The starting design is a 66-residue minibinder of three helices, modelled against a TF-B3 domain-containing protein from Morus notabilis.

Target sequence: MADCARPPCYGKTLSPDDVKDKFHVPSNWVGTLFPNLEQDSELPIQVRDQAGSERQFVMKTRSGDYLKAVFQRRGWHKFVKDFDLREGETVYFWKEAVGGRDIMRVQVRDEPQFVQLFGVHLVMPNE

Starting design: NEEYRREKEGNLREMEKEAERARKRGKRRTEGFFRRIYDIIAASPDAEEAIKKVREYVYEFARALQ

A model of the two together, with the target as the first chain:
Amino acid sequence: MADCARPPCYGKTLSPDDVKDKFHVPSNWVGTLFPNLEQDSELPIQVRDQAGSERQFVMKTRSGDYLKAVFQRRGWHKFVKDFDLREGETVYFWKEAVGGRDIMRVQVRDEPQFVQLFGVHLVMPNE
Amino acid sequence: NEEYRREKEGNLREMEKEAERARKRGKRRTEGFFRRIYDIIAASPDAEEAIKKVREYVYEFARALQ
Repeated sequence: MADCARPPCYGKTLSPDDVKDKFHVPSNWVGTLFPNLEQDSELPIQVRDQAGSERQFVMKTRSGDYLKAVFQRRGWHKFVKDFDLREGETVYFWKEAVGGRDIMRVQVRDEPQFVQLFGVHLVMPNE
Repeated sequence: NEEYRREKEGNLREMEKEAERARKRGKRRTEGFFRRIYDIIAASPDAEEAIKKVREYVYEFARALQ
């Protein structure tokens, strides 16, 4: 039981703008959960949702004195519609180790709970 | 090898504990979840196969809850 090795999980409560258009990436997720981006660049991020479906969110930064990252509406909004996400609901992102590499995961509404098998953390059902 | 066997036994015990905890709480779907993982691990020849099959089952289970 390696509770201290639990993958860091990043949650955000969705604002109206997050649901209507682009997802505003919290600044503390950049350089930790997601890589730092060069100015005026886009990074397609492959993400696997809680149903096992593959998705692509395109992360983009904006130039200026301070940079903010978003997921472009394309990809993100389809995810919002598919899960009927509304403002005030929460999304969770984390990295899942698979065969020596990380897969970005996303889950809606409930914080993921984990079981550890053979050194690998697997999401288990809540309750 | 001996490392795999020891890890396998430990994981089987944990799955049995989780299944029993779910059973006592009346959580039939959750009990079934852990008992199926137990069976998958018990039948797997190595950790790579066990993890692959368990992960596939976890996705199937999560889809059924949607």

Every structure and outcome here comes from computation, and nothing has been measured.

All three binder helices gather around target Leu117 and Phe118, contacting one or both through Tyr4, Glu7, Asn11, Met15, Ile41, Ala47, Ala50 and Ile51. Further along the same target segment, binder Val54 meets Leu122, while binder Phe33, Phe34 and Phe61 cover the stretch formed by Met124 and Pro125. Binder Lys27 and Arg55 form salt bridges with target Glu127 and Glu96, respectively. Binder Tyr59 hydrogen-bonds to target Arg48 and Arg105, and binder Arg63 to the backbone of target Ala51. All edits are made in the binder.

## Trial 1

The edits are F34Y, I51L and A62S. Binder Phe34 in helix 2 rests on target Met124. In helix 3, Ile51 contacts target Leu117, Phe118 and Val120, and Ala62 grazes target Gln50.

The combination is predicted to stabilize the complex, and all three edits carry forward. Tyr34 keeps the old contact, Leu51 also reaches target Leu122, and Ser62 hydrogen-bonds to the backbone of target Gln50, although binder Tyr59 loses its bond to target Arg105. Leucine branches farther from the backbone than isoleucine and may fit this nonpolar surface better, but no edit can be credited alone.

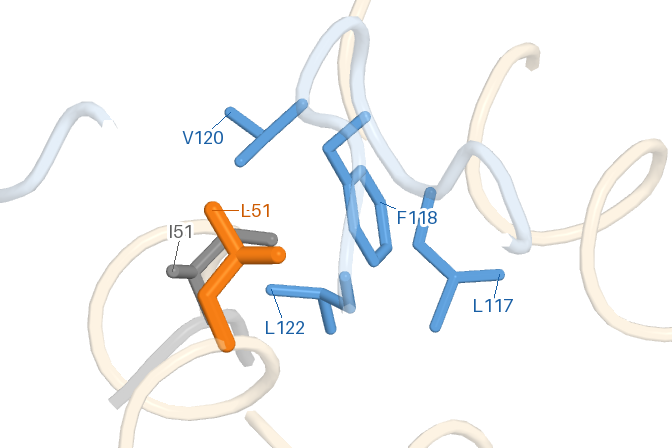
I51L beside target Leu117, Phe118, Val120 and Leu122, with the old side chain gray, the new one orange and target residues blue. Dashes in these pictures mark polar contacts in a single prediction; only those that persist from model to model count as bonds in the text.

## Trial 2

Next come K27L, I37P, V58A and R63Y. Binder Lys27 now only brushes target Glu127, as Ile37 does target Leu117 and Val58 does target Val123 and Pro125. Arg63 bonds to the backbone of target Ala51.

Relative to the best design so far, these edits are expected to reduce affinity greatly. No reliable bound arrangement emerges. Proline lacks a backbone hydrogen-bond donor and may disrupt helix 2, while tyrosine may be unable to replace arginine's bond.

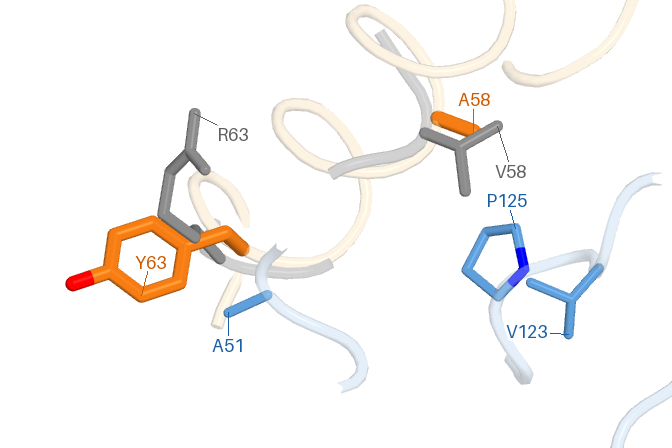
R63Y and V58A, overlaid on the earlier pose near target Ala51, Val123 and Pro125.

## Trial 3

This trial combines Y34H, L51K, R63Q and L65Q. Binder Tyr34 contacts target Met124, Leu51 sits in the patch of target Leu117, Phe118, Val120 and Leu122, Arg63 holds target Ala51, and Leu65 skims target Pro125 and Asn126.

The set is predicted to be very harmful, and the binder cannot be placed with confidence. A likely contributor is the cost of burying lysine's charge among nonpolar side chains.

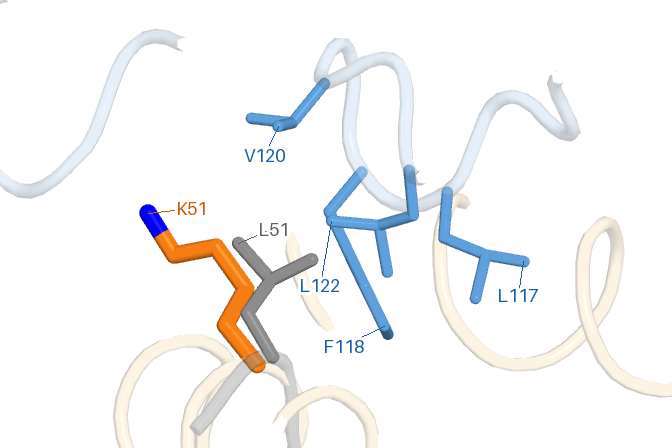
L51K, overlaid on the earlier pose among target Leu117, Phe118, Val120 and Leu122.

## Trial 4

The edits are I41R, Y59K, F61M and S62K. Binder Ile41 lies against target Leu117 and Phe118, and Phe61 against target Pro125. Tyr59 and Ser62 hydrogen-bond to target Arg48 and Gln50, respectively.

A large loss of affinity is expected, with no dependable pose. Arg41 would bring charge to a hydrophobic surface, and Lys59 may be repelled by target Arg48 and Arg105.

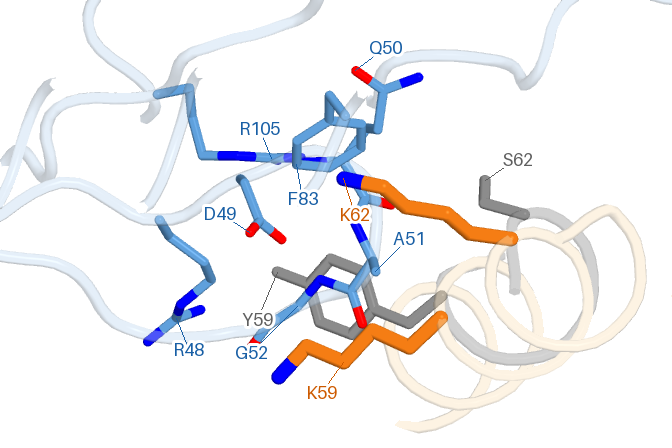
Y59K and S62K, overlaid on the earlier pose near target Arg48, Gln50, Ala51 and Arg105.

## Trial 5

Here E14L and D46S accompany T30S. Binder Glu14 in helix 1 and Asp46 in a loop have no lasting target contact, while Thr30 in helix 2 leans on target Glu127.

The edits are predicted to be harmless but bring no clear gain, so they are not kept. Leu14 picks up target Val115, Ser30 only grazes target Glu127, and Ser46 finds no partner. These peripheral changes may be unimportant or may cancel.

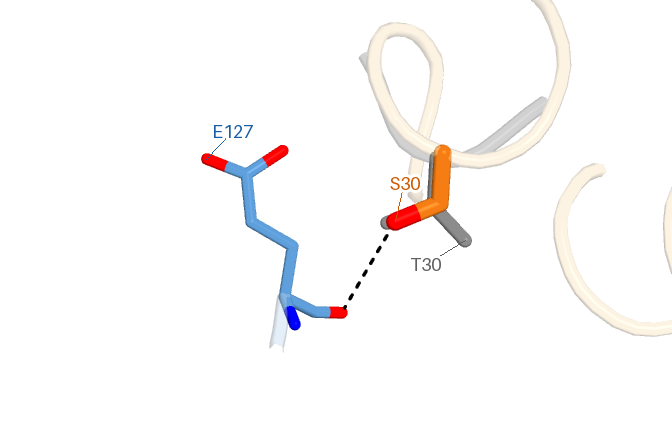
T30S beside target Glu127.

## Trial 6

This trial makes Y4I, N11L, A50E and F61W. Binder Tyr4, Asn11 and Ala50 surround target Phe118, with Asn11 also touching target Leu117. Phe61 covers target Pro125.

The changes are predicted to destabilize the complex severely. The binder sits differently: Ile4 and Leu11 lose steady contact, Glu50 touches target Phe118 and bonds to its backbone, and Trp61 meets target Val115, Leu117 and Met124. The larger residues at binder positions 50 and 61 may not fit the original arrangement.

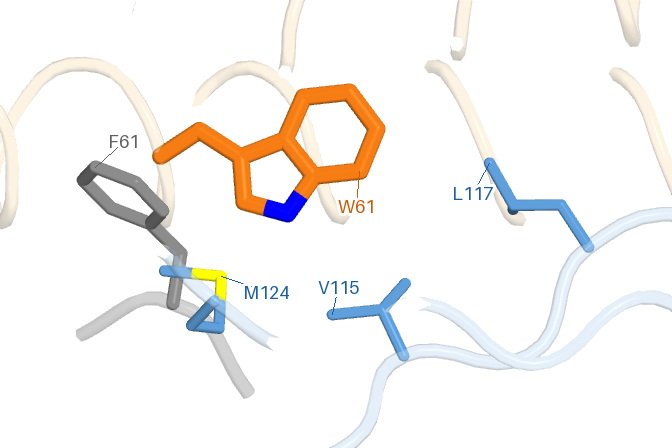
F61W near target Val115, Leu117 and Met124, with the old binder overlaid on the new pose.

## Trial 7

E7V and K8R alter helix 1, and A47Q and A50N alter helix 3. All four old residues contact target Phe118.

Affinity is expected to fall sharply, and the binder's placement becomes uncertain. The two alanines probably leave room for the target's aromatic ring, which larger, polar amides would crowd.

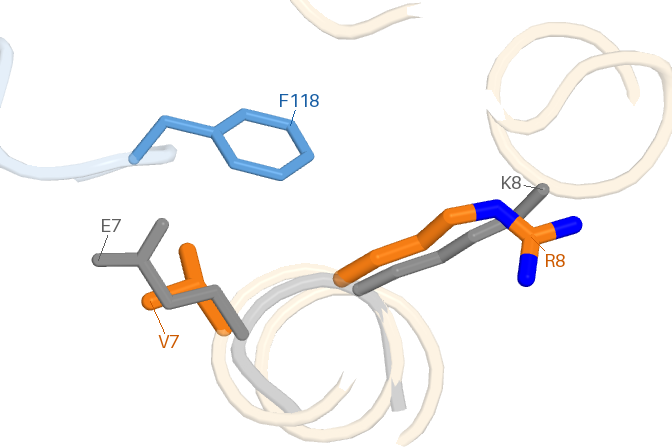
E7V and K8R, overlaid on the earlier pose beside target Phe118.

## Trial 8

The edits are Y4W, K27H, S62M and Q66F. Binder Tyr4 touches target Phe118, and Ser62 bonds to target Gln50. Lys27 brushes target Glu127, and the terminal Gln66 brushes target Ala51 and Phe83.

Together they are predicted to be harmful. Trp4 stays on target Phe118, His27 hydrogen-bonds to target Glu127, Met62 turns to target Pro125, and Phe66 settles against target Gln50 and Phe83. Losing the small polar residue at binder position 62 may outweigh these additions, though the contacts leave the cause unclear.

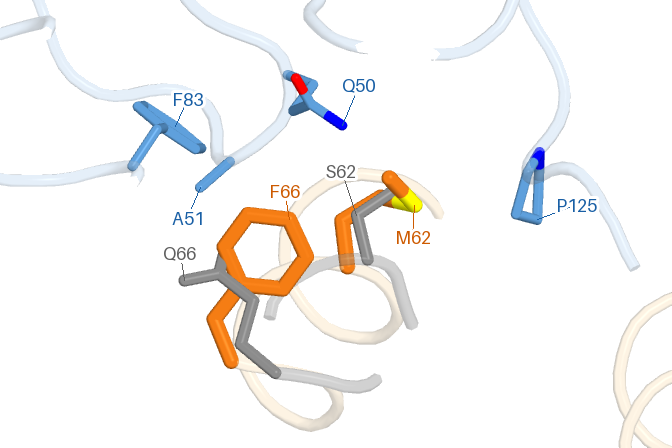
S62M and Q66F with target Gln50, Ala51, Phe83 and Pro125.

## Trial 9

This trial introduces M15D, V54E and R63L. Binder Met15 and Val54 both contact target Leu117, Val54 also meets target Leu122, and Arg63 bonds to target Ala51.

The variant is predicted to destabilize the complex greatly and yields no trustworthy pose. Two carboxylates would have to shed water to approach the target's leucines, and Leu63 has no side-chain hydrogen-bond donor. Either problem could contribute.

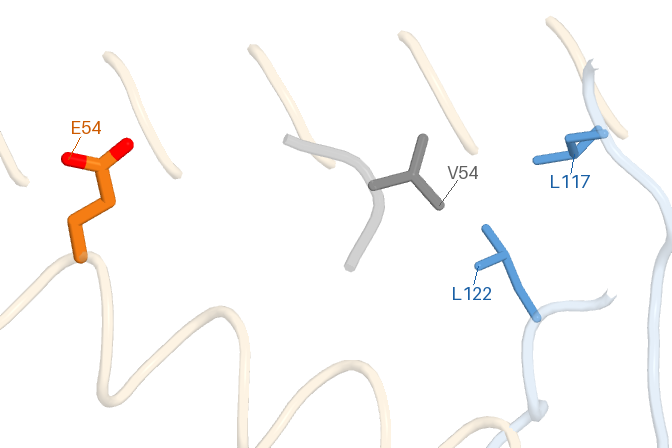
V54E, overlaid on the earlier pose near target Leu117 and Leu122.

## Trial 10

R25V, K27D and T30V replace binder residues that brush or rest on target Glu127. L51F replaces the leucine in the hydrophobic patch.

These edits are expected to reduce affinity substantially, leaving the binding arrangement unresolved. Phenylalanine is nonpolar but may be too bulky here, and Asp27 may repel target Glu127.

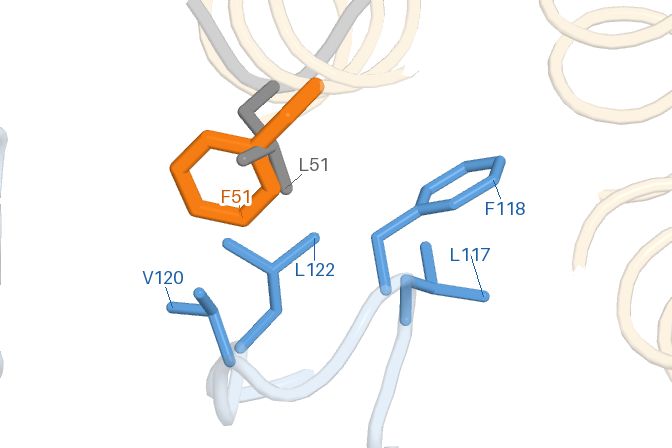
L51F with target Leu117, Phe118, Val120 and Leu122.

## Trial 11

The edits are E7R, F33L, R55M and F61I. Binder Glu7 touches target Phe118, Phe33 covers target Met124 and Pro125, Arg55 pairs with target Glu96, and Phe61 meets target Pro125.

The combination is predicted to be highly harmful. Arg7, Leu33 and Ile61 retain the old partners, but Met55 rests on target Leu122 without a salt bridge. Despite some gains elsewhere, binder Leu51 loses target Leu122, and binder Tyr59 its bond to target Arg48. Lost polar anchors and smaller side chains over the proline are plausible causes.

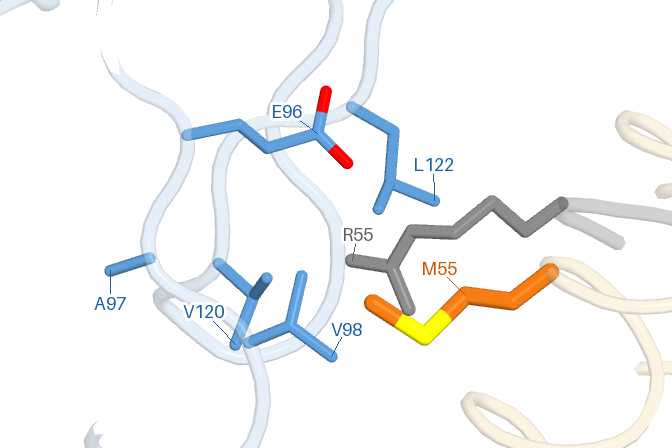
R55M with target Glu96, Ala97, Val98, Val120 and Leu122.

## Trial 12

T30S returns, now with K52R and V58L. Binder Thr30 contacts target Glu127, Lys52 has no steady partner, and Val58 skims target Val123 and Pro125.

Reduced affinity is expected. Ser30 hydrogen-bonds to target Glu127, Arg52 stays free, and Leu58 reaches target Leu122, Met124 and Pro125. However, binder Leu51 loses target Leu122, and binder Tyr59 parts from target Arg48. Extra bulk midway along helix 3 may dislodge contacts on either side.

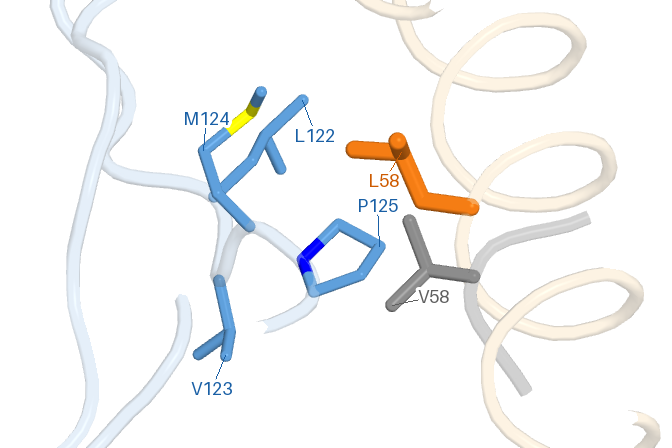
V58L with target Leu122, Val123, Met124 and Pro125.

## Trial 13

This trial makes M15Q, A47L, L51A and R63L. Binder Met15 touches target Leu117, Ala47 touches target Phe118, Leu51 fills the hydrophobic patch, and Arg63 bonds to target Ala51.

Strong destabilization of the complex is predicted, and no convincing pose is found. Binder Ala51 probably leaves a cavity, while Leu47 may crowd target Phe118.

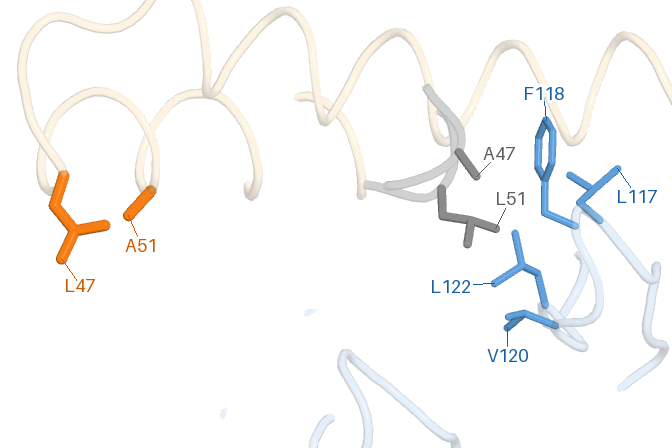
L51A and A47L, overlaid on the earlier pose near target Leu117, Phe118, Val120 and Leu122.

## Trial 14

Y34F and L51I restore starting residues, and I41L joins them. Binder Tyr34 contacts target Met124, while Ile41 and Leu51 share target Leu117 and Phe118.

The set is expected to reduce affinity greatly. Phe34 keeps its partner, but Leu41 loses target Phe118, and Ile51 loses target Leu117 and Leu122. Binder Asn11 also slips off target Phe118. Since leucine and isoleucine are the same size, the patch appears sensitive to where a side chain branches.

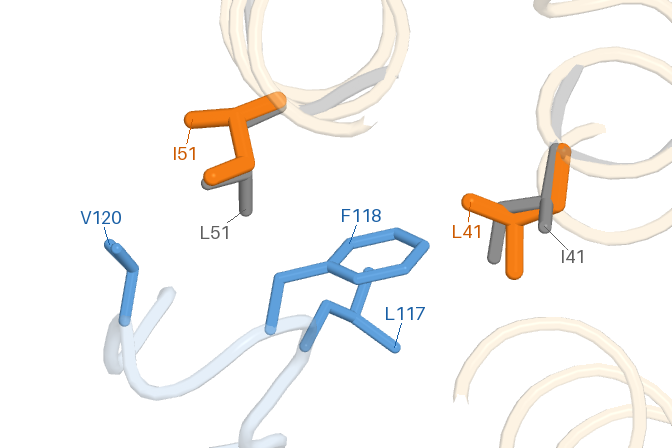
L51I and I41L near target Leu117, Phe118 and Val120, with the old binder overlaid on the new pose.

## Trial 15

The edits N11I, F33V and L51D fall one in each helix. Binder Asn11 and Leu51 both contact target Leu117 and Phe118, and Phe33 covers target Met124 and Pro125.

They are predicted to be very harmful, with no reliable placement of the binder. Aspartate likely suits the nonpolar patch poorly, and valine offers less packing surface than phenylalanine.

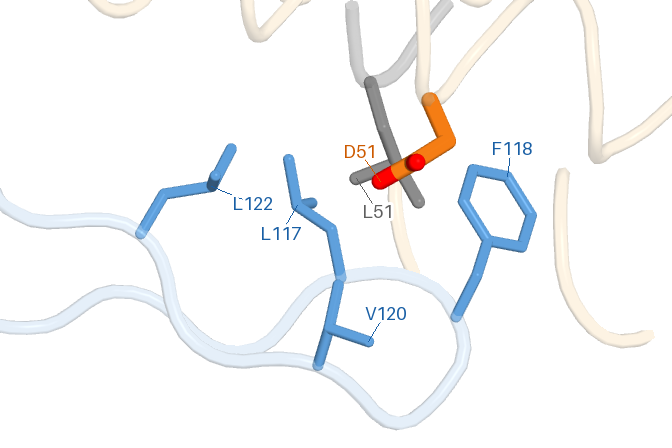
L51D with target Leu117, Phe118, Val120 and Leu122.

## Trial 16

This trial combines Y4F, E14L, D46S and S62T. Binder Tyr4 rests on target Phe118, Glu14 and Asp46 lack steady contacts, and Ser62 bonds to the backbone of target Gln50.

The edits are expected to enhance affinity, and all four enter the best design so far. Phe4 keeps target Phe118, Leu14 brushes target Val115 and Gln116, and Ser46 remains free. Thr62 trades the hydrogen bond for packing against target Gln50. E14L and D46S brought no net gain in trial 5, which points tentatively to the less polar Phe4 or Thr62, although T30S could have masked a benefit there.

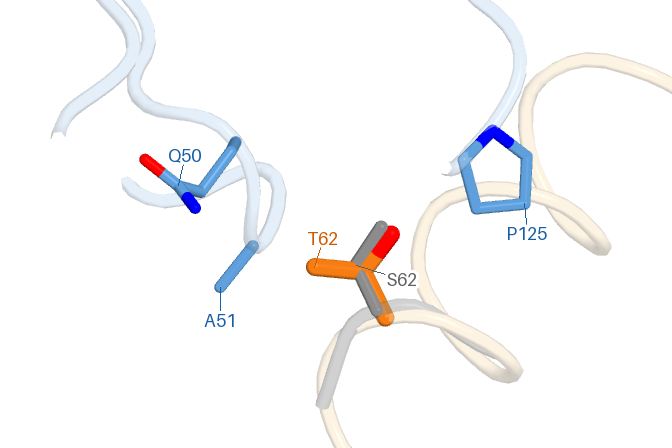
S62T with target Gln50, Ala51 and Pro125.

## Trial 17

The edits are L14V, L51Y, V54S and V58L. Binder Leu14 grazes target Val115 and Gln116, Leu51 occupies the patch, Val54 contacts target Leu122, and Val58 grazes target Val123 and Met124.

The variant is predicted to destabilize the complex markedly. Val14 loses contact, Tyr51 retains only target Val120 and Leu122, Ser54 merely brushes target Leu117, and Leu58 meets target Leu122. Binder Ile41 loses target Leu117 as binder Met15 gains it. A large ring beside a small polar residue probably fits less closely than leucine beside valine.

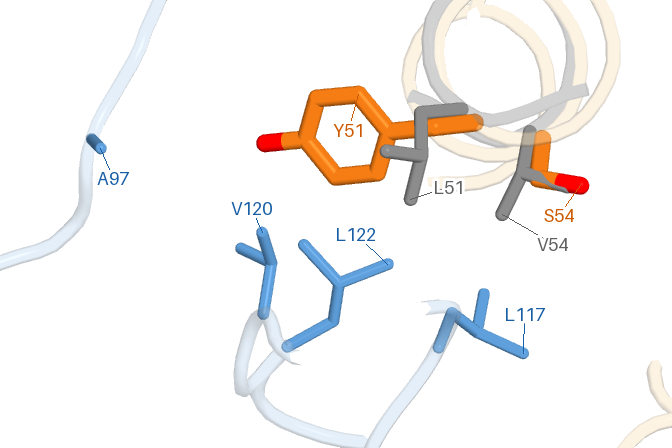
L51Y and V54S near target Ala97, Leu117, Val120 and Leu122, with the old binder overlaid on the new pose.

## What the predictions favor

The best design overall comes from trial 16. It differs from the start by Y4F, E14L, F34Y, D46S, I51L and A62T, and is predicted to form a far more stable complex, with a confidently modelled interface.

Final design: NEEFRREKEGNLRLMEKEAERARKRGKRRTEGFYRRIYDIIAASPSAEEALKKVREYVYEFTRALQ

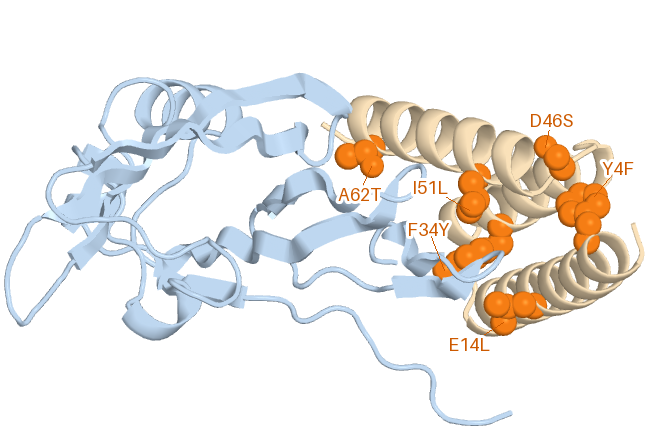
The final complex, with the target pale blue, the binder pale orange and side chains that differ from the start as orange spheres.

The predictions favor a close, mostly nonpolar fit around target Leu117, Phe118, Val120 and Leu122. On the binder, that means Leu51 supported by Ile41 and Val54, small alanines at 47 and 50, and an aromatic residue at 4 alongside Glu7, Lys8 and Asn11. Binder Phe33 and Phe61 extend the interface over target Met124 and Pro125.

Around this core, the favored design keeps binder Arg55 paired with target Glu96, binder Tyr59 bonded to target Arg48, and binder Arg63 bonded to the backbone of target Ala51. A small serine or threonine at binder position 62 faces target Gln50, and binder Arg25 pairs with target Glu127.

Because the edits came in groups, these individual preferences remain inferences. The predictions argue against charge in the hydrophobic patch, proline within a helix, crowding of target Phe118, and larger or smaller residues at binder position 51. They also disfavor adding contacts at the expense of the core fit or its polar anchors.